Fitting a nanobody to a polar, helical face of CutA

A protein surface rich in glutamate and glutamine is a difficult thing to grip. Water already satisfies those side chains, so a binder must replace each hydrogen bond it displaces while finding what nonpolar surface it can. This is the problem at a mostly helical site on the divalent-cation tolerance protein CutA from a Planctomycetales bacterium. All structures and binding outcomes here are computed predictions, not experimental measurements.

The target sequence: MTEFIELTTTTASEQEARELAQLLVDQRLAACVHISGPIRSIYRWQGELCDAVEFHCSIKSLAAHAAQLMQLIRQAHSYDTPQIIVIPVTDCDPSYAQWWREQVAPDDSR

The starting nanobody, 113 residues long: QVQLQESGGGLVQPGGSLRLSCAASGTILALYIFGWYRQAPGKERELVASILRKGKTIYAESVEGRFTISRDNVKNTLYLQMNSLKPEDTAMYYCRDLSGQSWGQGTQVTVSS

Computed backbone of the complex, before any changes:
Amino acid sequence: MTEFIELTTTTASEQEARELAQLLVDQRLAACVHISGPIRSIYRWQGELCDAVEFHCSIKSLAAHAAQLMQLIRQAHSYDTPQIIVIPVTDCDPSYAQWWREQVAPDDSR
Amino acid sequence: QVQLQESGGGLVQPGGSLRLSCAASGTILALYIFGWYRQAPGKERELVASILRKGKTIYAESVEGRFTISRDNVKNTLYLQMNSLKPEDTAMYYCRDLSGQSWGQGTQVTVSS
Repeated sequence: MTEFIELTTTTASEQEARELAQLLVDQRLAACVHISGPIRSIYRWQGELCDAVEFHCSIKSLAAHAAQLMQLIRQAHSYDTPQIIVIPVTDCDPSYAQWWREQVAPDDSR
Repeated sequence: QVQLQESGGGLVQPGGSLRLSCAASGTILALYIFGWYRQAPGKERELVASILRKGKTIYAESVEGRFTISRDNVKNTLYLQMNSLKPEDTAMYYCRDLSGQSWGQGTQVTVSS
């Protein structure tokens, strides 16, 4: 089990991505959220071929937070079935890892 | 443009209760994520409570069980019911639209005997 994860999701607008990013960082459940977009998403949903513009969120967090993150994102998300993928981080720069831990540590140490 | 106006703060004894209100204009509370933050002197602003798009509520550990966030979509108003208040709850309280950078002006809560 790796210590760090990257969790990804997509949103219908940049405004929604910013909401999610702010929430997760304020809750100390993410060290950083990268927002990129617009992206073009092509997929099939309920028998229909869809072609949509979306925004991608790359969320840096801890494996220990994964279940809580997925639950929170589902509750915050405008989609009924949002894409939520957890990717284990197998290694990262030691100085970056130290900063990362500090961002997701309990608040009373600040 | 989004405008947020807090009210309901005041001086209260330990163990007392207050209800904060945030009247919103230029936005619709039910469509976005809003929250209450507080800032005590010499400290950073911290998220106290938030209500998510699908209605789930989130609280800082220090206030869970004592504070309740809610919204009235007809009045477009966000509330924070604060019970069992402690001196440590003394702070300026702000309402915030997490979808952008909009803050209210704040309302002071002071808990002292």

Numbering runs sequentially along each chain, with no antibody scheme. In the starting model, the nanobody's CDR1 and CDR3 loops face the target helix carrying Gln15, Glu19, Gln22 and Leu23. CDR2 reaches the target's Leu72, Gln75, Ala76 and the loop beyond, while framework residues meet its Asp26 and Gln27. Every substitution is in the nanobody, and each mutant is compared with the parent, the best design up to that point.

What does p.Ile58Leu/p.Ser99Asn do? It ranks lower than the parent. Ile58 in CDR2 rests against the target's Leu72, and Ser99 in CDR3 hydrogen-bonds to the target's Gln15. The mutant has no reliable placement on CutA, so its contacts cannot be read.

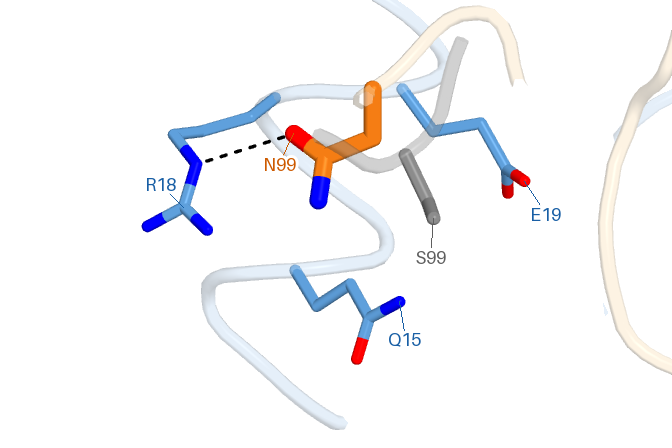
The p.Ser99Asn site beside target Gln15, Arg18 and Glu19, with the old side chain gray, the new one orange and target residues blue. Dashes in these pictures mark polar contacts in a single prediction; only those that persist from model to model count as bonds in the text.

How does p.Ser99Asn fare alone? Predicted affinity decreases. A longer amide replaces the small hydroxyl beside CutA's Gln15 and Glu19, and the pose is again uncertain. In this background, the substitution is enough to set the design back.

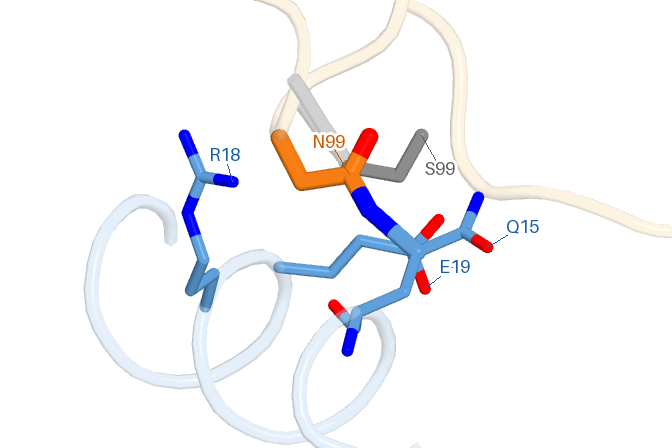
The p.Ser99Asn substitution with target Gln15, Arg18 and Glu19.

What about p.Leu52Val/p.Ser99Asn? This pair is far inferior by the score. Leu52 in CDR2 lies against the target's Leu23, Leu72, Gln75 and Ala76, and valine is a carbon shorter. With no dependable pose, the contacts offer no explanation, and the starting design remains the parent.

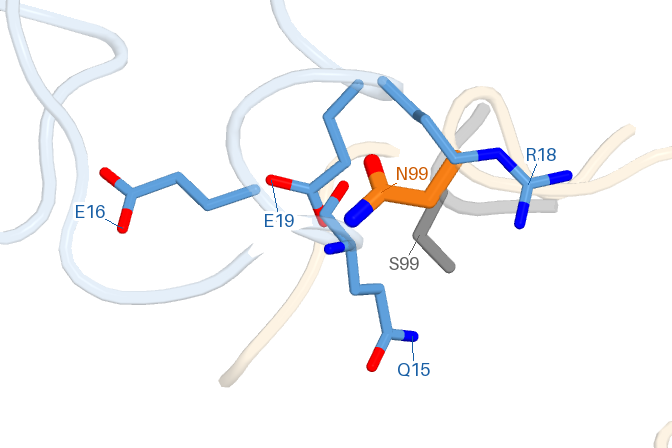
The p.Ser99Asn site, with the mutant laid onto the earlier pose, near target Gln15, Glu16, Arg18 and Glu19.

What happens with p.Leu52Val/p.Lys56Ala/p.Ile58Leu, all in CDR2? The mutant ranks higher and becomes the parent. Val52 keeps the target's Gln75 and Ala76 but lets go of its Leu23 and Leu72. Ala56 touches Gln75 as the lysine did, and Leu58 adds the target's Gln27 to its contact with Leu72. Meanwhile the nanobody's Ile33 shifts from Ala76 to Leu23. The nonpolar side chains may share the surface more comfortably, though this mutant cannot apportion the credit.

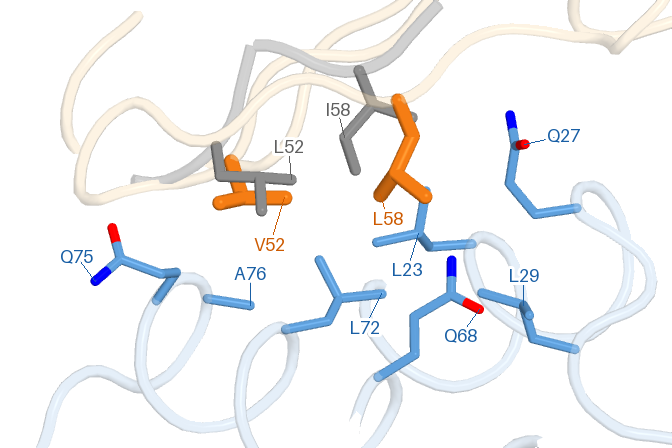
The p.Leu52Val/p.Ile58Leu substitutions among target Leu23, Gln27, Leu72, Gln75 and Ala76.

Where does p.Ile33Tyr/p.Leu98Asn lead? Predicted affinity decreases sharply. In CDR1, Tyr33 still touches the target's Leu23 but lacks the backbone hydrogen bond that Ile33 makes to Glu19. In CDR3, Asn98 bonds to the backbone of CutA's Glu19 and abandons the leucine's contacts with Gln22 and Leu23. The new polar bond is probably poor compensation, although either substitution could be responsible.

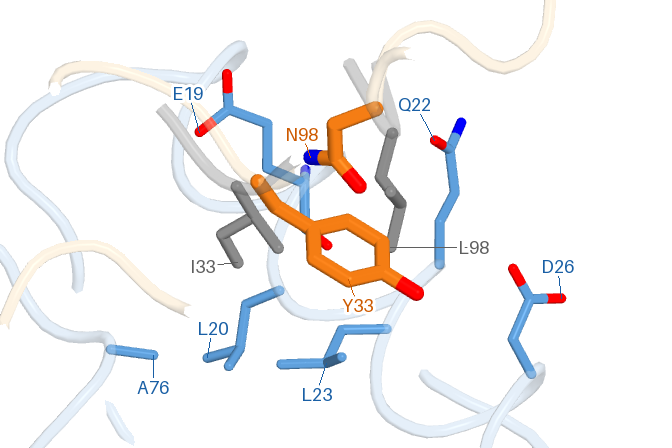
The p.Ile33Tyr/p.Leu98Asn substitutions with target Glu19, Gln22 and Leu23.

How does p.Ser99Asn behave on the present parent? It is superior by the score and is carried forward. Ser99 hydrogen-bonds to the target's Gln15 and, through its backbone, to Arg18. Asn99 makes a backbone bond to Gln15 and lies against both Gln15 and Glu19. Elsewhere, the nanobody's Tyr59 gains a backbone bond to CutA's Gln27, and its Arg96 forms a salt bridge with Asp26. The same substitution hurt the starting design, so its value evidently depends on the reshaped CDR2.

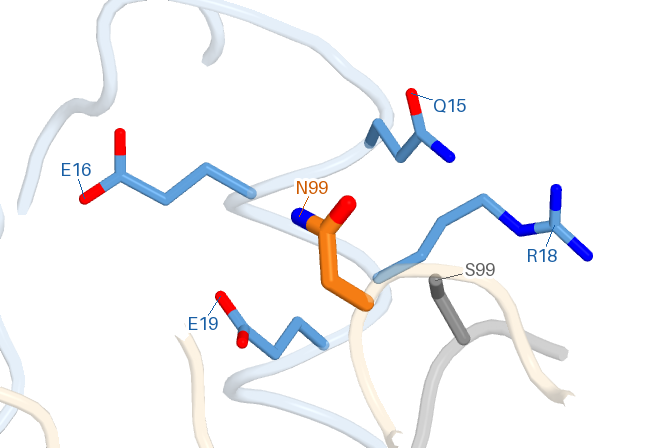
The p.Ser99Asn substitution beside target Gln15, Glu16, Arg18 and Glu19.

What is the effect of p.Tyr32His/p.Gly100Ala? Predicted affinity increases, making this the new parent. His32 in CDR1 only grazes the target's Glu19, as the tyrosine did. Ala100 in CDR3 has no consistent target contact, where glycine brushed Gln15. The nanobody's Gln101 gains a hydrogen bond to CutA's Arg18, though its Asp97 now sits near the like-charged Glu19. Direct contacts explain little here. Alanine might stiffen the loop, but the two substitutions are not tested separately.

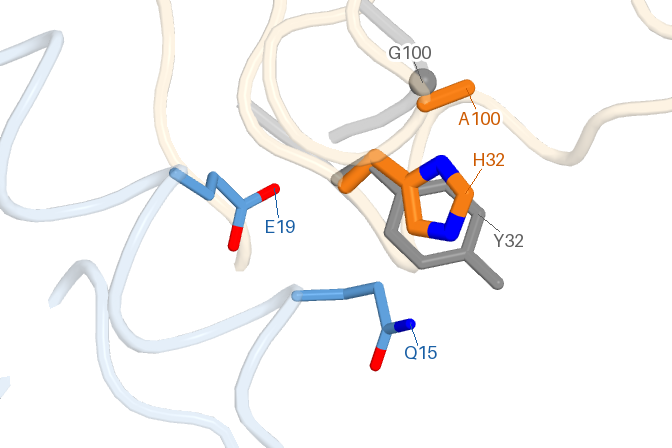
The p.Tyr32His/p.Gly100Ala substitutions near target Gln15 and Glu19.

How does p.Ser50Ile/p.Leu98Val/p.Gln101His compare? It ranks far lower. Ser50 in CDR2 lightly touches the target's Leu23 and Gln27, Leu98 covers its Gln22 and Leu23, and Gln101 bonds to its Arg18. The mutant cannot be placed with confidence, which leaves the cause unresolved among the three.

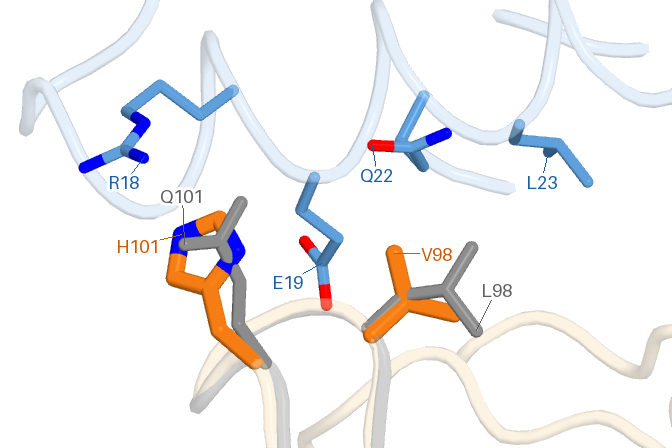
The p.Leu98Val/p.Gln101His sites, with the mutant laid onto the earlier pose, near target Arg18, Glu19, Gln22 and Leu23.

What comes of p.Val52Leu/p.Leu98Phe/p.Asn99Ser? The score marks it as much inferior. Leu52 regains the target's Leu23 and Leu72, Phe98 extends to its Glu19, and Ser99 hydrogen-bonds to that glutamate, while the nanobody's Gln101 loses Arg18. Each replaced position gains contact, so touching more of the target is no guarantee of a better fit.

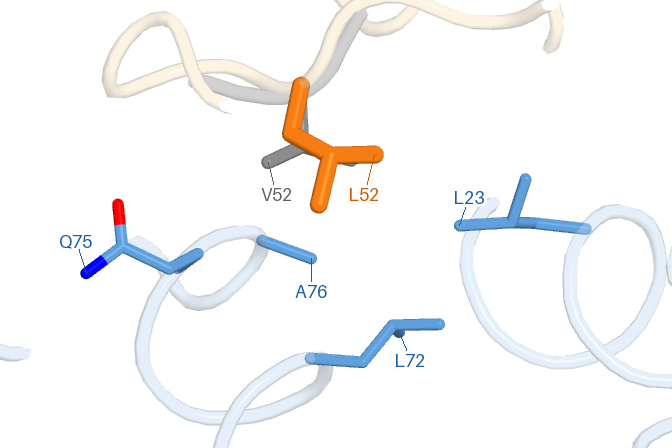
The p.Val52Leu substitution among target Leu23, Leu72, Gln75 and Ala76.

What does p.Tyr59Phe change? The ranking is essentially level, and the parent stays. This CDR2 residue bonds to the target's Gln27 through its backbone, which removing the ring hydroxyl leaves intact. The bond from the nanobody's Gln101 to CutA's Arg18 disappears, suggesting that it counts for little on its own.

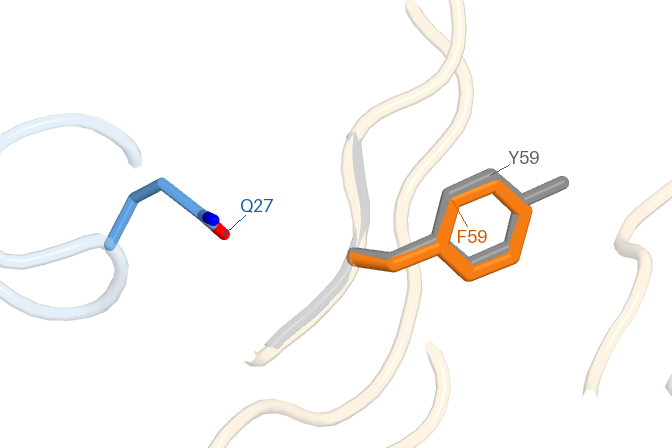
The p.Tyr59Phe substitution beside target Gln27.

How does CutA respond to p.His32Arg? There is a large decrease in predicted affinity. Where histidine scarcely meets the target's Glu19, arginine forms a salt bridge with it and presses against Gln15. However, the nanobody's Ile33 and Tyr59 lose their backbone bonds to Glu19 and Gln27, and its Tyr37 no longer rests on Asp26. Accommodating the long side chain seems to shift the binder, at a cost the charge pair cannot repay.

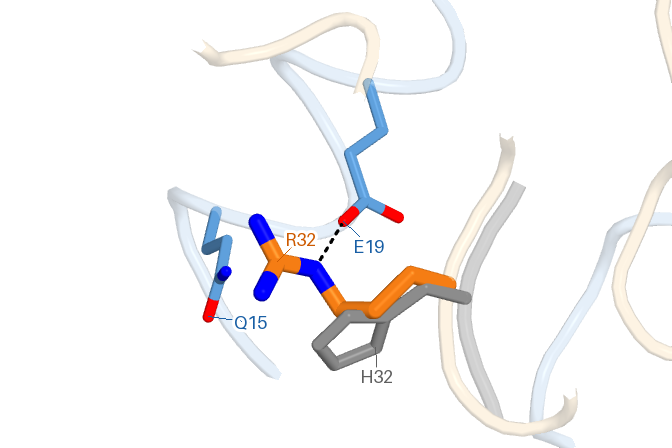
The p.His32Arg substitution with target Gln15 and Glu19.

What follows from p.Asn99Ser? This reversion ranks lower. Serine keeps the asparagine's contacts with the target's Gln15 and Glu19 and makes a backbone bond to Gln15, while the nanobody's Gln101 loses Arg18. The contacts do not clearly account for the drop, but it confirms the preference for asparagine with this CDR2.

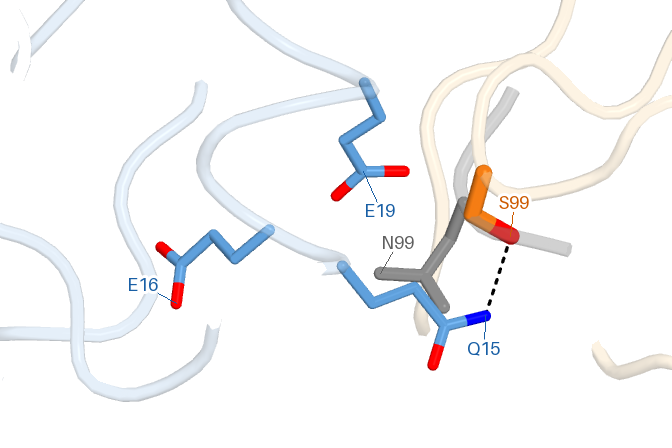
The p.Asn99Ser substitution near target Gln15, Glu16 and Glu19.

And p.Asn99Lys? It is inferior by a wide margin in the score. Lysine lies against the same target residues, Gln15 and Glu19, without forming a salt bridge. The nanobody's His32 gains a bond to Glu19, but its Tyr59 and Gln101 lose theirs to Gln27 and Arg18. A long, charged side chain may fit here less well than a compact, neutral one.

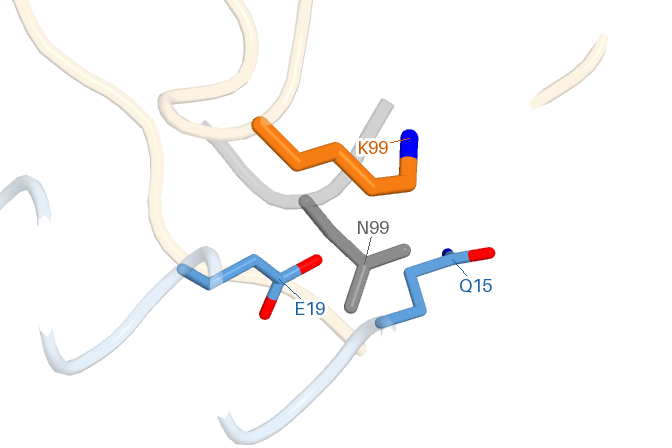
The p.Asn99Lys substitution, with the old binder laid onto the new pose, beside target Gln15 and Glu19.

What does p.Val52Leu do by itself? Predicted affinity decreases. Leucine reaches the target's Leu23 and Leu72 in addition to valine's Gln75 and Ala76, but the nanobody's Leu58 loses its own contact with Leu23. The two leucines plausibly compete for one patch, which would make valine the better neighbor for Leu58.

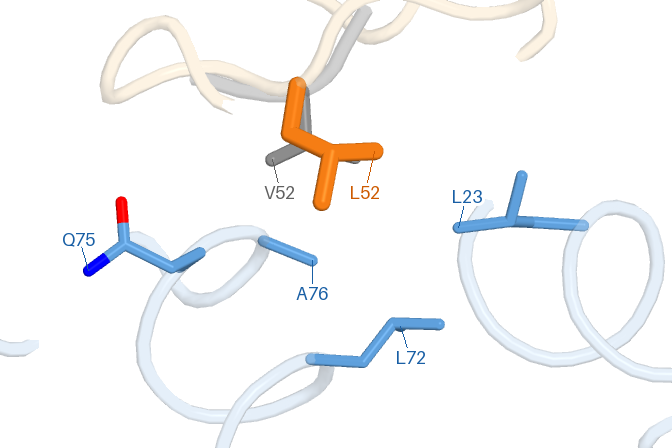
The p.Val52Leu substitution with target Leu23, Leu72, Gln75 and Ala76.

Where does p.Leu98Ile rank? Far lower than the parent. Isoleucine keeps the target's Gln22 and Leu23 and adds Glu19, to which the nanobody's His32 now bonds. Yet Ile33 and Tyr59 lose their backbone bonds to CutA, and Tyr37 loses its packing against the target's Asp26, just as with arginine at position 32. Since the two residues are isomers, shape is the likely cause: branching closer to the backbone may unseat the binder.

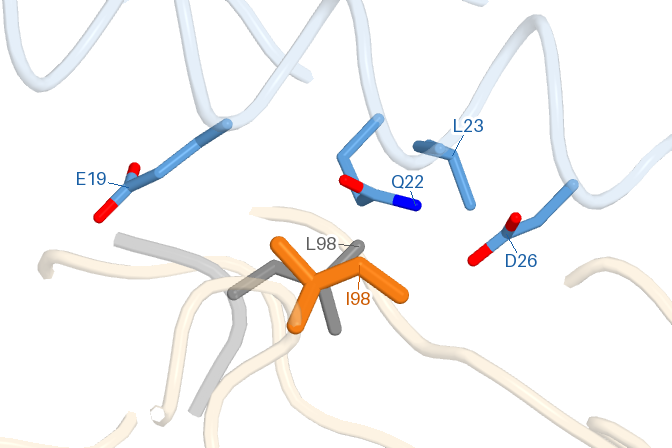
The p.Leu98Ile substitution among target Glu19, Gln22, Leu23 and Asp26.

What results from p.Lys54Arg/p.Leu98Ser? Predicted affinity decreases steeply. Arg54 in CDR2 preserves the lysine's bonds to the backbone of the target's Arg74, Gln75, His77 and Tyr79, and adds a salt bridge to its Asp80. Ser98 touches only Glu19, giving up Gln22 and Leu23, and the nanobody's Tyr37 and Tyr59 lose contacts as well. Given the isoleucine result, the missing leucine is the stronger suspect, but arginine's own effect is unknown.

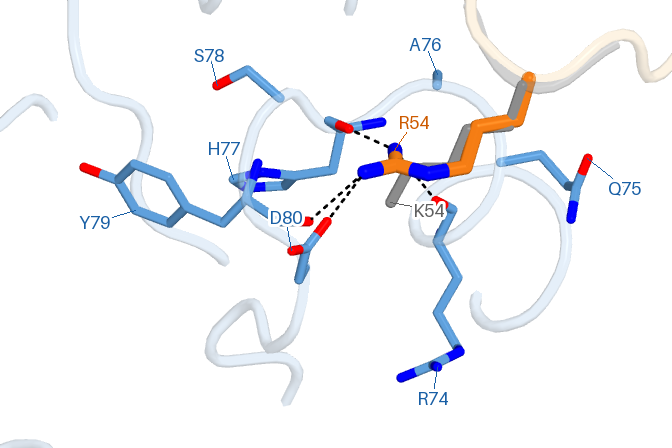
The p.Lys54Arg substitution beside target residues Arg74 through Asp80.

How does p.Ile33Trp/p.Arg53Lys/p.Leu58Glu turn out? It ranks much lower, with no trustworthy pose. In the parent, Arg53 in CDR2 forms salt bridges with the target's Glu16 and Glu19, while Ile33 and Leu58 both touch its Leu23. A bulky ring, a lost guanidinium group or a charge on the nonpolar patch could each do harm.

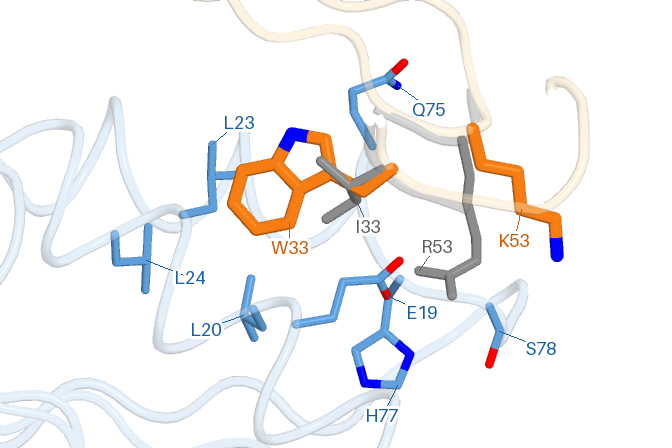
The p.Ile33Trp/p.Arg53Lys sites, with the mutant laid onto the earlier pose, near target Glu19, Leu23, Gln75 and Ser78.

What about p.Ile33Val/p.Ala56Gln? By the score, it is greatly inferior. Valine trims the side chain that meets the target's Glu19 and Leu23, and glutamine enlarges the one beside its Gln75. The modelled placement is too uncertain to show which matters.

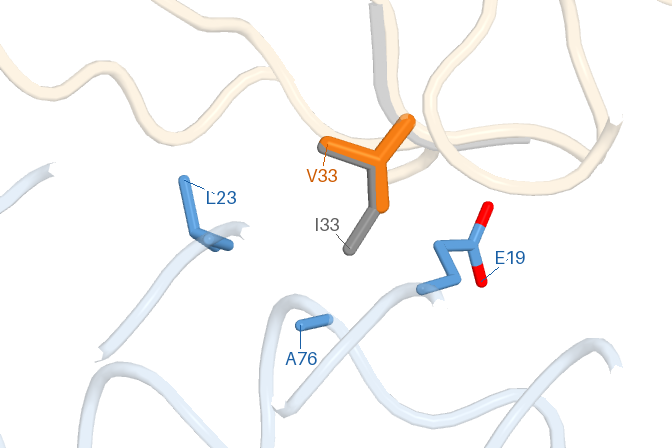
The p.Ile33Val site, with the mutant laid onto the earlier pose, near target Glu19, Leu23 and Ala76.

What happens with p.Asn99Ser/p.Gln101Ser? Predicted affinity decreases. Ser99 hydrogen-bonds to the target's Gln15, but Ser101 has no lasting contact where glutamine reached Arg18, and the nanobody's Tyr59 loses its bond to Gln27. Serine at position 99 already ranks lower alone, so position 101 need not be to blame.

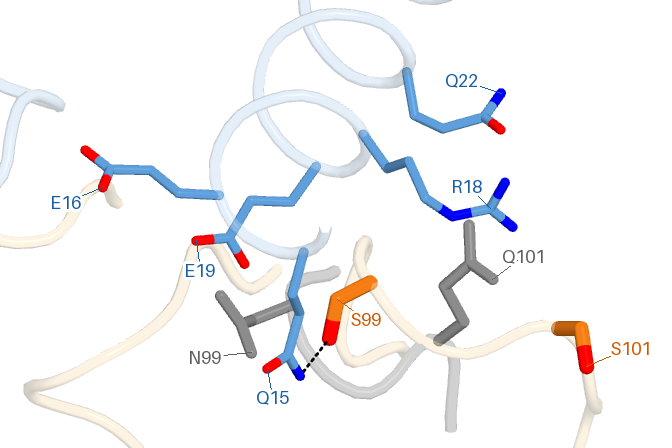
The p.Asn99Ser/p.Gln101Ser substitutions near target Gln15, Arg18, Glu19 and Gln22.

The best design overall is p.Tyr32His/p.Leu52Val/p.Lys56Ala/p.Ile58Leu/p.Ser99Asn/p.Gly100Ala. It ranks far higher than the start, and its interface is predicted with confidence.

Its sequence: QVQLQESGGGLVQPGGSLRLSCAASGTILALHIFGWYRQAPGKERELVASIVRKGATLYAESVEGRFTISRDNVKNTLYLQMNSLKPEDTAMYYCRDLNAQSWGQGTQVTVSS

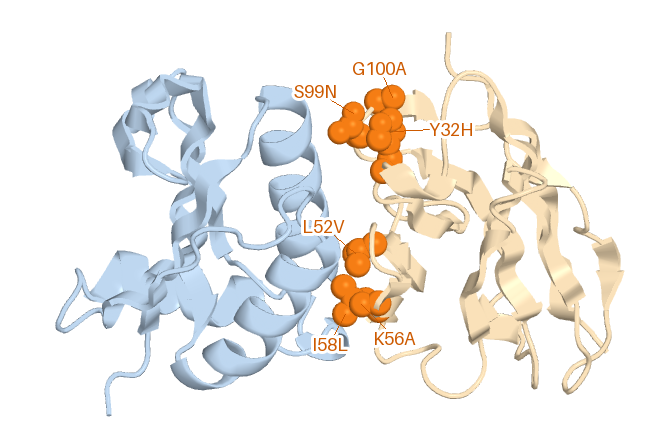
The final complex, with the target pale blue, the nanobody pale orange and side chains that differ from the start as orange spheres.

For this face of CutA, the predictions favor carefully sized aliphatic side chains surrounded by polar contacts. The nanobody's Ile33, Leu58 and Leu98 gather around the target's Leu23, with the smaller Val52 against Gln75 and Ala76. Leucine at position 98 looks especially important, since every mutant replacing it ranks far lower. Around this core, Arg53 pairs with the target's Glu16 and Glu19, Lys54 bonds to the backbone at the helix end, and Tyr37 bonds to Asp26, although none of these three is tested alone. With this CDR2, position 99 favors neutral asparagine, and position 59 accepts either tyrosine or phenylalanine.

The predictions disfavor arginine at position 32 and lysine at 99, inviting as the target's Glu19 looks, along with extra bulk at 52 and a change of shape at 98. Above all, they favor preserving the backbone bonds from Ile33 and Tyr59 to the target's Glu19 and Gln27, because mutants that gain a local contact while losing either bond consistently rank lower.